Side-chain changes in a minibinder against a Bacteroidota transcription elongation factor

The target is a transcription elongation factor from Bacteroidota, possibly a single domain of the full protein. Its binding site is largely helical, mixing exposed hydrophobic side chains with charged ones, many of them acidic. The binder is an 88-residue minibinder that faces this surface with its second and third helices.

Target sequence: MDKLKLKDTLIALEKHHIDEAEMKYDDFLLGNLLDKTDVIDDDDQSHHRQSIEISDQLEEQAHVHLEHFKTIQNISFTAKTVVEPGAVVSVNGRCMVIAVSKPVFTIDGRKFIGISTNAPIYKELAGKKAGESFVFNGNNFKIETVY

Starting binder: NIFKLLEEAKELLEKAIEAAEEAKDEGLDAEKLDRLPDLFSEILRKALQIINALKTDPDISDEERAYVAEELKEVIEESSEVRRKAYQ

The predicted pose of the binder on its target:
Amino acid sequence: MDKLKLKDTLIALEKHHIDEAEMKYDDFLLGNLLDKTDVIDDDDQSHHRQSIEISDQLEEQAHVHLEHFKTIQNISFTAKTVVEPGAVVSVNGRCMVIAVSKPVFTIDGRKFIGISTNAPIYKELAGKKAGESFVFNGNNFKIETVY
Amino acid sequence: NIFKLLEEAKELLEKAIEAAEEAKDEGLDAEKLDRLPDLFSEILRKALQIINALKTDPDISDEERAYVAEELKEVIEESSEVRRKAYQ
């Protein structure tokens, strides 16, 4: 597996999510601006407050993905023999990249998930090597590969 | 007043354009990524203030309302394009 392709894919996913969040917000703003109803009443003020809350939620989503982007940029994705940021860890035929929390994604037909260093499973994985075992949620697992 | 808010939004957009050009020329790093989101958030909050004023201020004429709405539309659209390019 080309580890540069992995890093580039993670970055592209974060940029895509940032762009999506900002597009929804821009559409929301333009929709509010172009609303041709000029009547001002209590319902309009309530909708404006809801609009601010929705805007804050969208801004927070974009912030999360920007923080992920920064984290990924600062990780070395060189080949690894120890579970640490930038490593890919295989357990039961499933690949986990140690970087940021990310639902399943596919590169060249292989499925990966993103695991942040704050994830509970990482506490059991950190510092281990291929062939070592760990326990998570009462189940015993063996690390198949680290790269 | 609403015209002052509009000018402030335009100034923030100019700063965001400058910051995005610097990020593009020098590459993205953590400091530039922090500054850009803050600028876009300020534009966002200013745009919401202007939209609320357009709907609630009884002293704004129909002509002034149309002018500010069109100018703000352009700011929002350009801000969106600057954000999109900055993250490529």

All structures and binding effects described here are computed, not measured. Each variant is compared with the parent sequence, meaning the best design up to that point, and mutations always refer to the binder.

1. The first variant combines N52H in helix 2 with I76Y in helix 3. Asn52 hydrogen-bonds to the target's His48, and Ile76 rests on its Leu29 and Leu30. The pair underperforms in silico and yields no reliable bound structure. A bulky tyrosine may suit the leucine surface poorly, but the two effects cannot be separated.

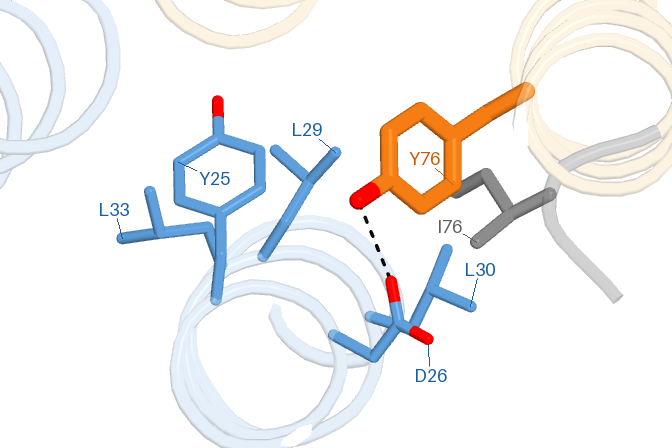
I76Y beside target Leu29, Leu30 and Leu33, with the old side chain in gray, the new one in orange and target residues in blue. Only one of the repeated predictions is pictured each time, with dashes for its possible hydrogen bonds; the text counts only contacts that most of the models share.

2. K73G removes a helix 3 side chain that only grazes the target's Leu30 and Leu33. Predicted binding is reduced, and the binder's placement is uncertain. So light a contact hardly explains the loss; glycine may instead destabilize the helix.

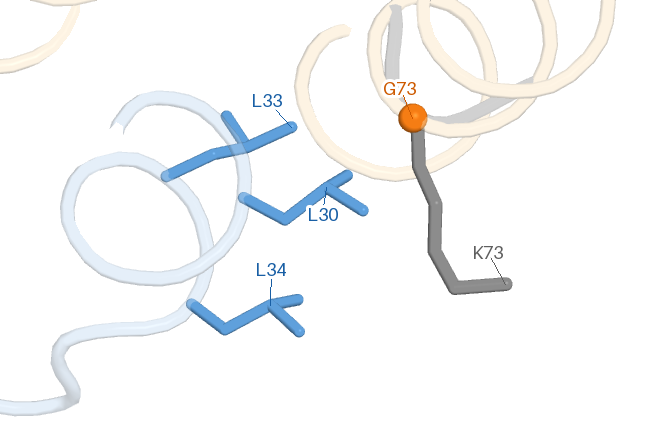
K73G near target Leu30 and Leu33, with the variant laid onto the parent's pose.

3. K73M replaces the same lysine, while R84Q replaces a helix 3 arginine that brushes the target's Met23. This variant comes out behind in the prediction, with no dependable model of the complex. Both mutations remove positive charge, which could matter against an acidic target.

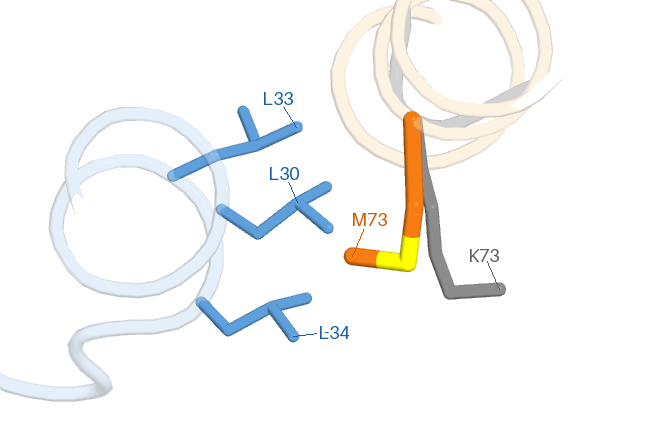
K73M near target Leu30 and Leu33, with the variant superimposed on the parent's pose.

4. A69K and I76K place lysines on helix 3, where Ala69 meets the target's Leu33 and Ile76 its Leu29 and Leu30. Predicted affinity is lower, and the binding geometry is unresolved. Charged groups are plausibly costly to bury against leucines, though either mutation could be responsible.

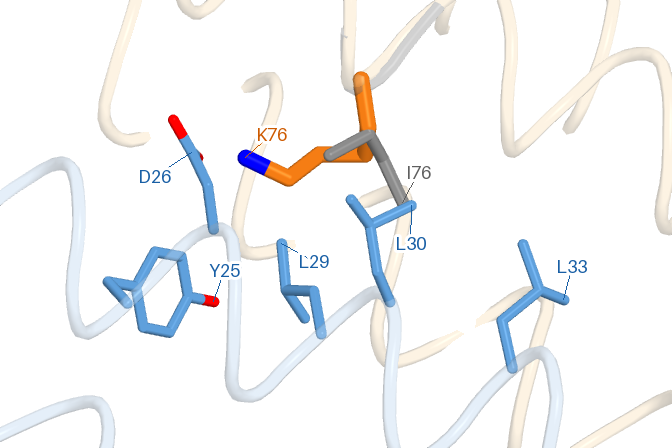
I76K near target Leu29 and Leu30, with the variant laid onto the parent's pose.

5. L72M exchanges another helix 3 residue lying against the target's Leu33. Predicted binding is essentially unchanged, so the parent sequence is kept. The complex is not modelled with confidence, but methionine, similar in size and also hydrophobic, seems an adequate substitute.

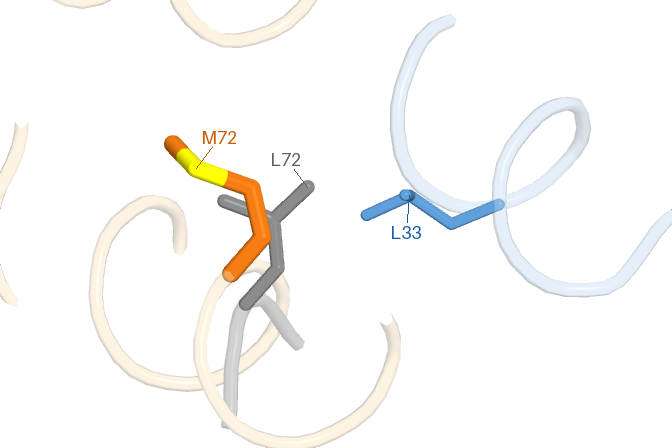
L72M beside target Leu33.

6. A69Y is paired with L72M, altering the alanine and leucine that both contact the target's Leu33. The combination is predicted to weaken binding and gives no trustworthy pose. Since L72M alone is neutral, the tyrosine is the likelier cause, perhaps because position 69 has little room.

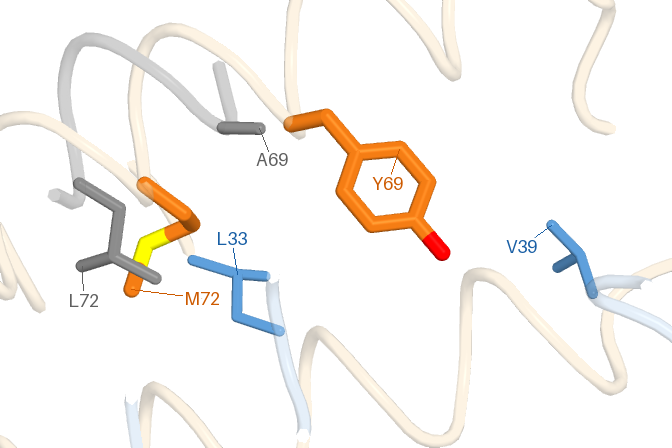
A69Y and L72M near target Leu33 and Val39.

7. D34E and T56S are conservative mutations in helix 2. Asp34 forms a salt bridge with the target's Lys70 close to the like-charged Glu67, and Thr56 touches the target's Ile40. The variant performs on a par with the parent sequence in silico and is not retained. Glu34 and Ser56 reproduce the old contacts, which probably explains the tie.

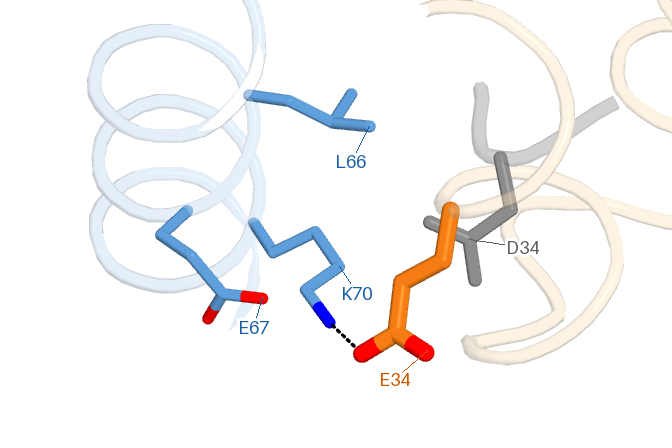
D34E with target Leu66, Glu67 and Lys70.

8. P37F replaces a helix 2 proline that sits against the target's Leu66. Predicted binding is greatly improved, and this variant becomes the parent sequence. Phe37 covers the target's Ala62 and His63 as well as Leu66, suggesting that the ring fills a largely nonpolar surface that proline leaves open. Removing proline may also steady the helix. Elsewhere, the binder's Arg83 gains a salt bridge to the target's Asp19, and Asp34 moves clear of the target's Glu67, although Thr56 loses its contact with Ile40.

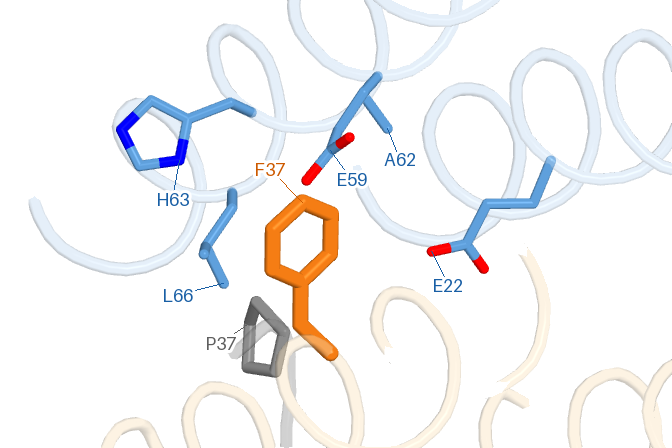
P37F with target Glu59, Ala62, His63 and Leu66.

9. K55I in helix 2 is combined with R83Y in helix 3. Lys55 hydrogen-bonds to the backbone of the target's Asn32, and Arg83 forms salt bridges with its Asp19, Glu22 and Asp26. Predicted affinity is far lower, and no reliable complex emerges. Isoleucine cannot donate that side-chain hydrogen bond, and tyrosine has no positive charge for the acidic cluster, so both may contribute.

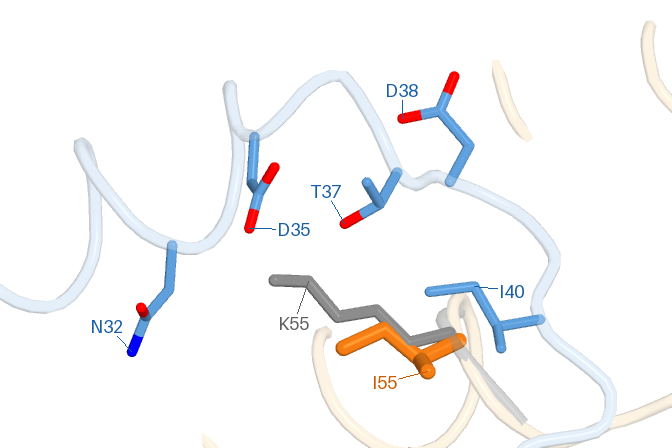
K55I near target Asn32, Asp35 and Asp38, with the variant laid onto the parent's pose.

10. L48F enlarges a helix 2 residue resting on the target's Leu29. Y87T shrinks a helix 3 residue that lies over the target's Ile18 and Asp19 and hydrogen-bonds to Glu22 and, through backbone, Lys15. The variant comes out behind in the prediction. Phe48 reaches further, to the target's Phe28, Ser51, Ile52 and Ser55, but Thr87 scarcely meets the target, and the binder's Asn52 loses its hydrogen bond. The broader packing apparently fails to offset these losses.

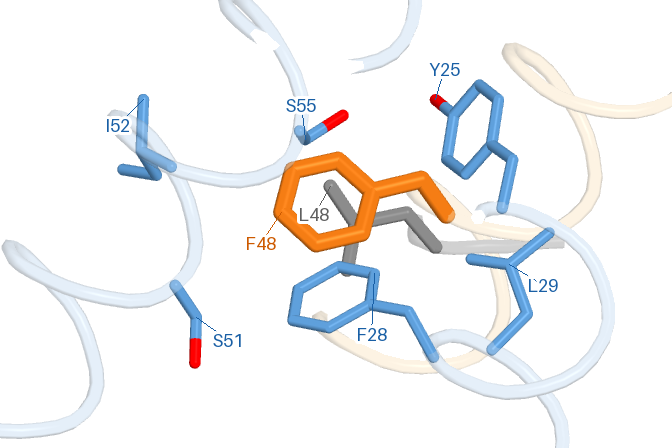
L48F among target Phe28, Leu29, Ser51, Ile52 and Ser55.

11. L44H and R45S alter neighbours in helix 2. Leu44 contacts the target's Tyr25 and Leu29, and Arg45 pairs with its Glu59. This variant outperforms the parent sequence in silico, and both mutations are carried forward. His44 keeps the leucine's packing and adds hydrogen bonds to the target's Glu22 and Asp26. Ser45 makes no lasting contact, but Ser41 now hydrogen-bonds to the target's Glu59, while Arg83 loses its salt bridge to Glu22. Histidine plausibly suits this border between hydrophobic and acidic surface, although its contribution is not isolated.

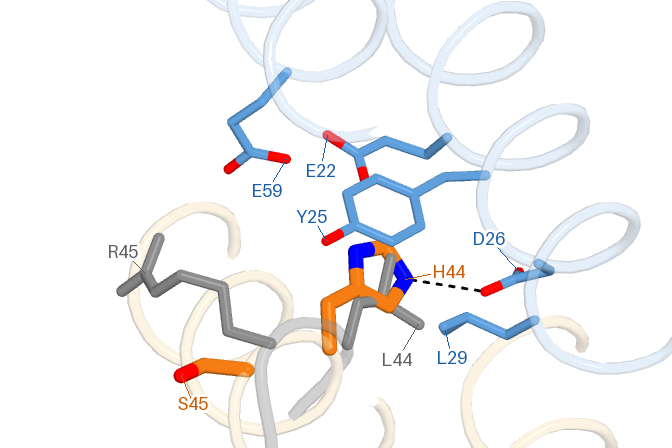
L44H and R45S with target Glu22, Tyr25, Asp26, Leu29 and Glu59.

12. L33M and N52H lie at opposite ends of helix 2. The binder's Leu33 touches the target's Leu66 and Phe69, and Asn52 hydrogen-bonds to its His48. Predicted affinity is higher, and the variant becomes the parent sequence. Met33 extends to the target's Ile18, while His52 preserves the bond to His48. The binder also gains a backbone hydrogen bond from Leu28 to the target's Gln73, and Ala30 and Asp34 settle against its Lys70. Methionine's reach may improve the fit, but credit belongs to the pair. The presence of N52H here also points to I76Y as the likelier liability in variant 1.

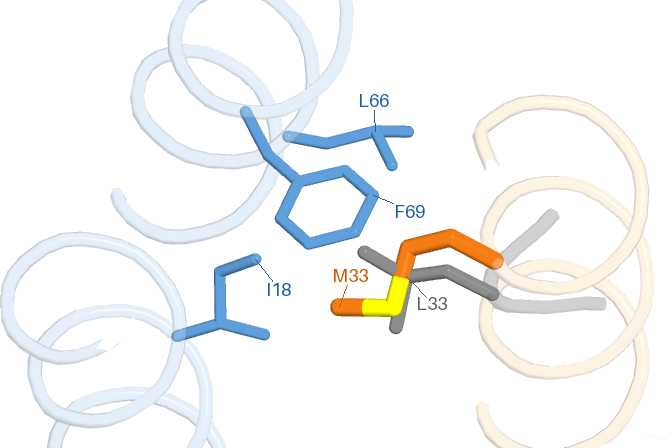
L33M with target Ile18, Leu66 and Phe69.

13. H52M replaces the histidine that stacks against and hydrogen-bonds to the target's His48. Predicted binding is about the same, and His52 stays. Met52 keeps the packing without the hydrogen bond, suggesting that this bond is dispensable.

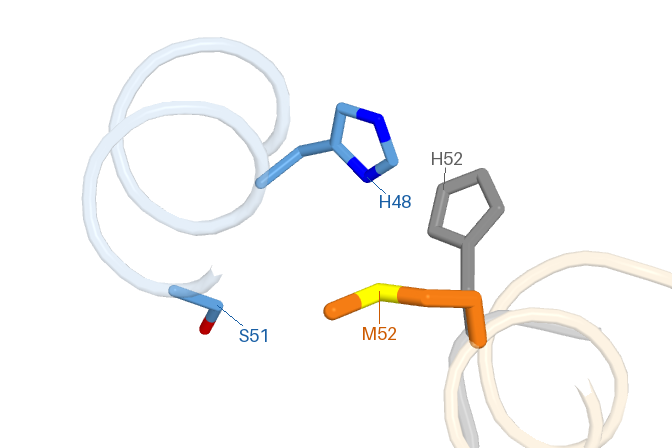
H52M beside target His48 and Ser51.

14. L54K changes a helix 2 leucine in marginal contact with the target's Leu33, and Y87R replaces the tyrosine spanning its Lys15, Ile18 and Asp19. The variant underperforms in silico. Lys54 lies against the target's Leu33, and Arg87 trades the tyrosine's contacts for a salt bridge to Glu22. Meanwhile, Met33 and Phe37 lose the target's Ile18, and His44 loses its bond to Glu22. The new ion pair seems a poor exchange for this packing, though the lysine may share the blame.

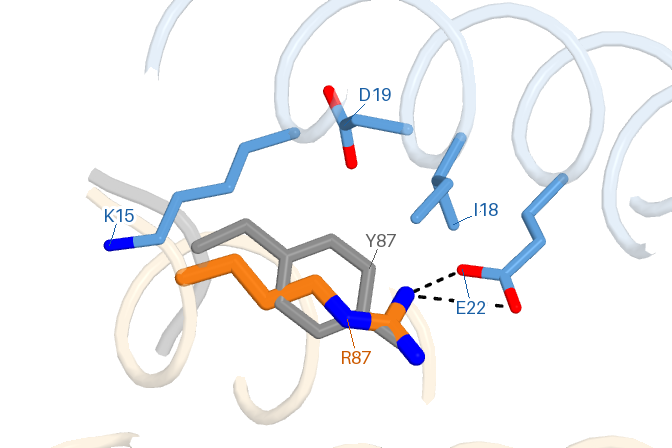
Y87R with target Lys15, Ile18, Asp19 and Glu22.

15. T56S removes a methyl group from a helix 2 threonine that now touches the target's Asp44. The prediction shows no real change, and the parent sequence stands. Ser56 only skims the target's Ile40, so this peripheral position probably contributes little.

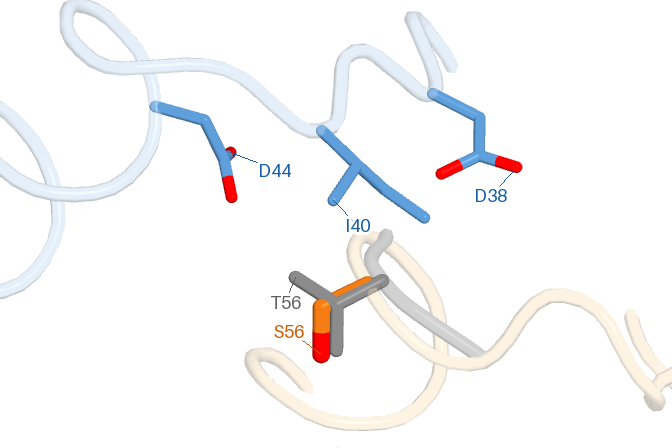
T56S near target Asp38, Ile40 and Asp44.

16. I51V accompanies H52M in helix 2. Ile51 contacts the target's Leu29, Asn32 and Leu33, and His52 bonds to its His48. The variant comes out level in the prediction and is set aside. Val51 retains only the target's Asn32, but Met52 rests on its His48 and Ile52, and the binder's Ile76 picks up Leu29. This redistributed packing may compensate for the shorter side chain.

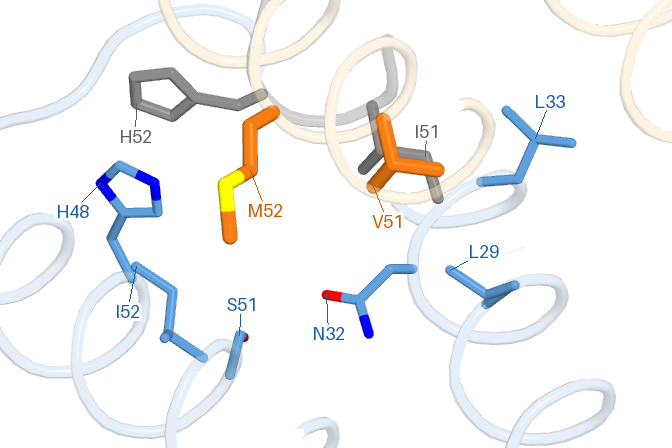
I51V and H52M with target Leu29, Asn32, Leu33, His48 and Ile52.

17. S45Q lengthens a helix 2 serine that has no persistent partner on the target. Predicted affinity is much the same, so Ser45 remains. Gln45 hydrogen-bonds to the target's Tyr25, but such a bond may gain little over bonding to water.

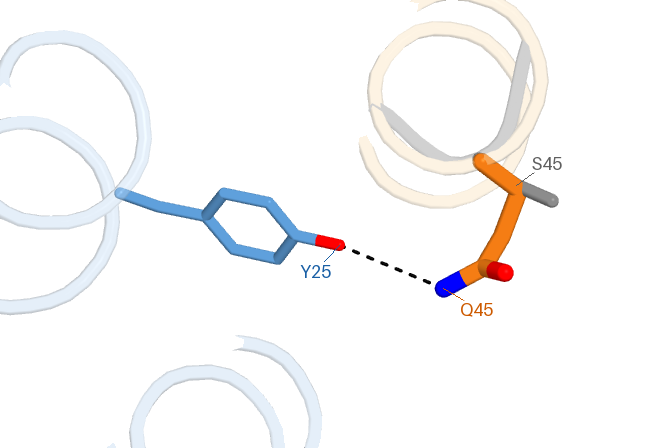
S45Q beside target Tyr25.

18. H44F replaces the helix 2 histidine that bonds to the target's Glu22 and Asp26 and lies on its Tyr25 and Leu29. The mutation is predicted to weaken binding severely. Phe44 shifts toward the target's Ala21 and Ala62, leaving Leu29 and forming no hydrogen bonds. Ser41 also loses its bond to the target's Glu59, and Met33 and Phe37 lose some packing. A larger ring that cannot satisfy the carboxylates appears to disturb the wider interface, which supports a role for His44 in variant 11.

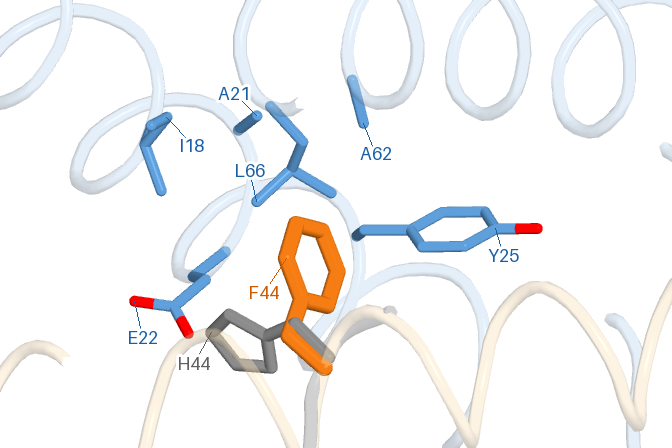
H44F with target Ala21, Glu22, Tyr25 and Ala62, with the parent binder laid onto the new pose.

19. D34E, this time alone, lengthens the helix 2 aspartate that leans on the target's Lys70 and forms a salt bridge with it. Predicted binding is unchanged, and Asp34 is kept. Glu34 preserves the salt bridge but approaches the target's like-charged Glu67, so the extra length seems to offer no advantage.

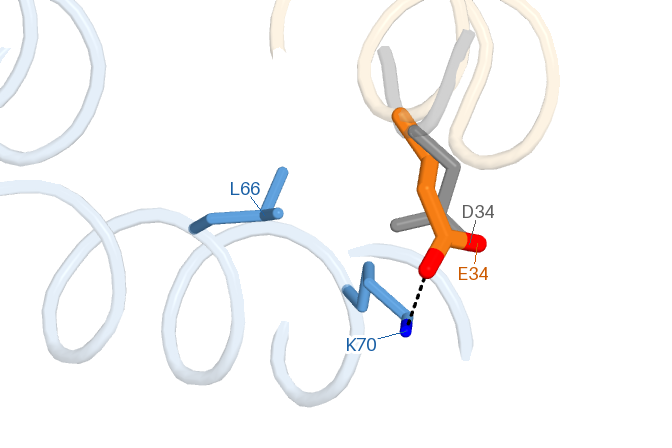
D34E with target Leu66 and Lys70.

The best design overall is variant 12, which carries L33M, P37F, L44H, R45S and N52H. It far outperforms the starting binder in silico, and its interface is modelled with confidence.

Final binder: NIFKLLEEAKELLEKAIEAAEEAKDEGLDAEKMDRLFDLFSEIHSKALQIIHALKTDPDISDEERAYVAEELKEVIEESSEVRRKAYQ

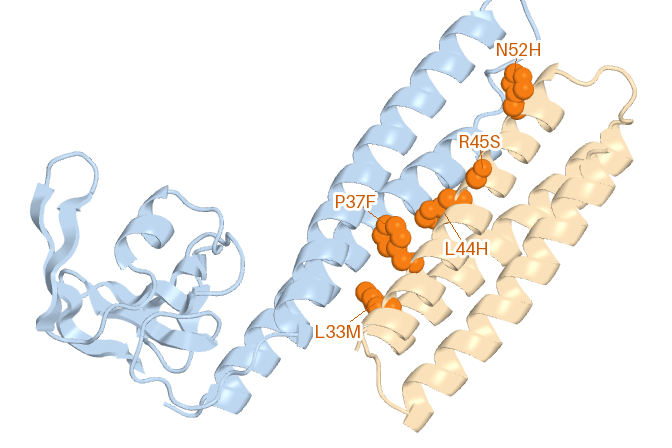
The final complex, with the target in pale blue, the binder in pale orange and side chains that differ from the start as orange spheres.

The predictions favor hydrophobic coverage of the target's Ile18, Ala62, Leu66 and Phe69, supplied by phenylalanine at binder position 37 and methionine at 33. At position 44 they favor histidine, which can both pack on the target's Tyr25 and Leu29 and hydrogen-bond to its Glu22 and Asp26. These positions have the clearest support at 37 and 44, where single mutations have large predicted effects.

Evidence from paired mutations also favors keeping the binder's Arg83 opposite the acidic cluster, Tyr87 over the target's Ile18, and Lys55 as a donor to the backbone of its Asn32. The target's Leu29, Leu30 and Leu33 appear best met by aliphatic side chains at 48, 51, 72 and 76 and a small one at 69. Either acid serves at 34, and positions 45, 52 and 56 tolerate the alternatives tried. The changes to avoid, on these predictions, are phenylalanine at 44, glycine at 73, lysine or tyrosine at 69 and 76, and loss of positive charge facing the acidic surface around the target's Asp26.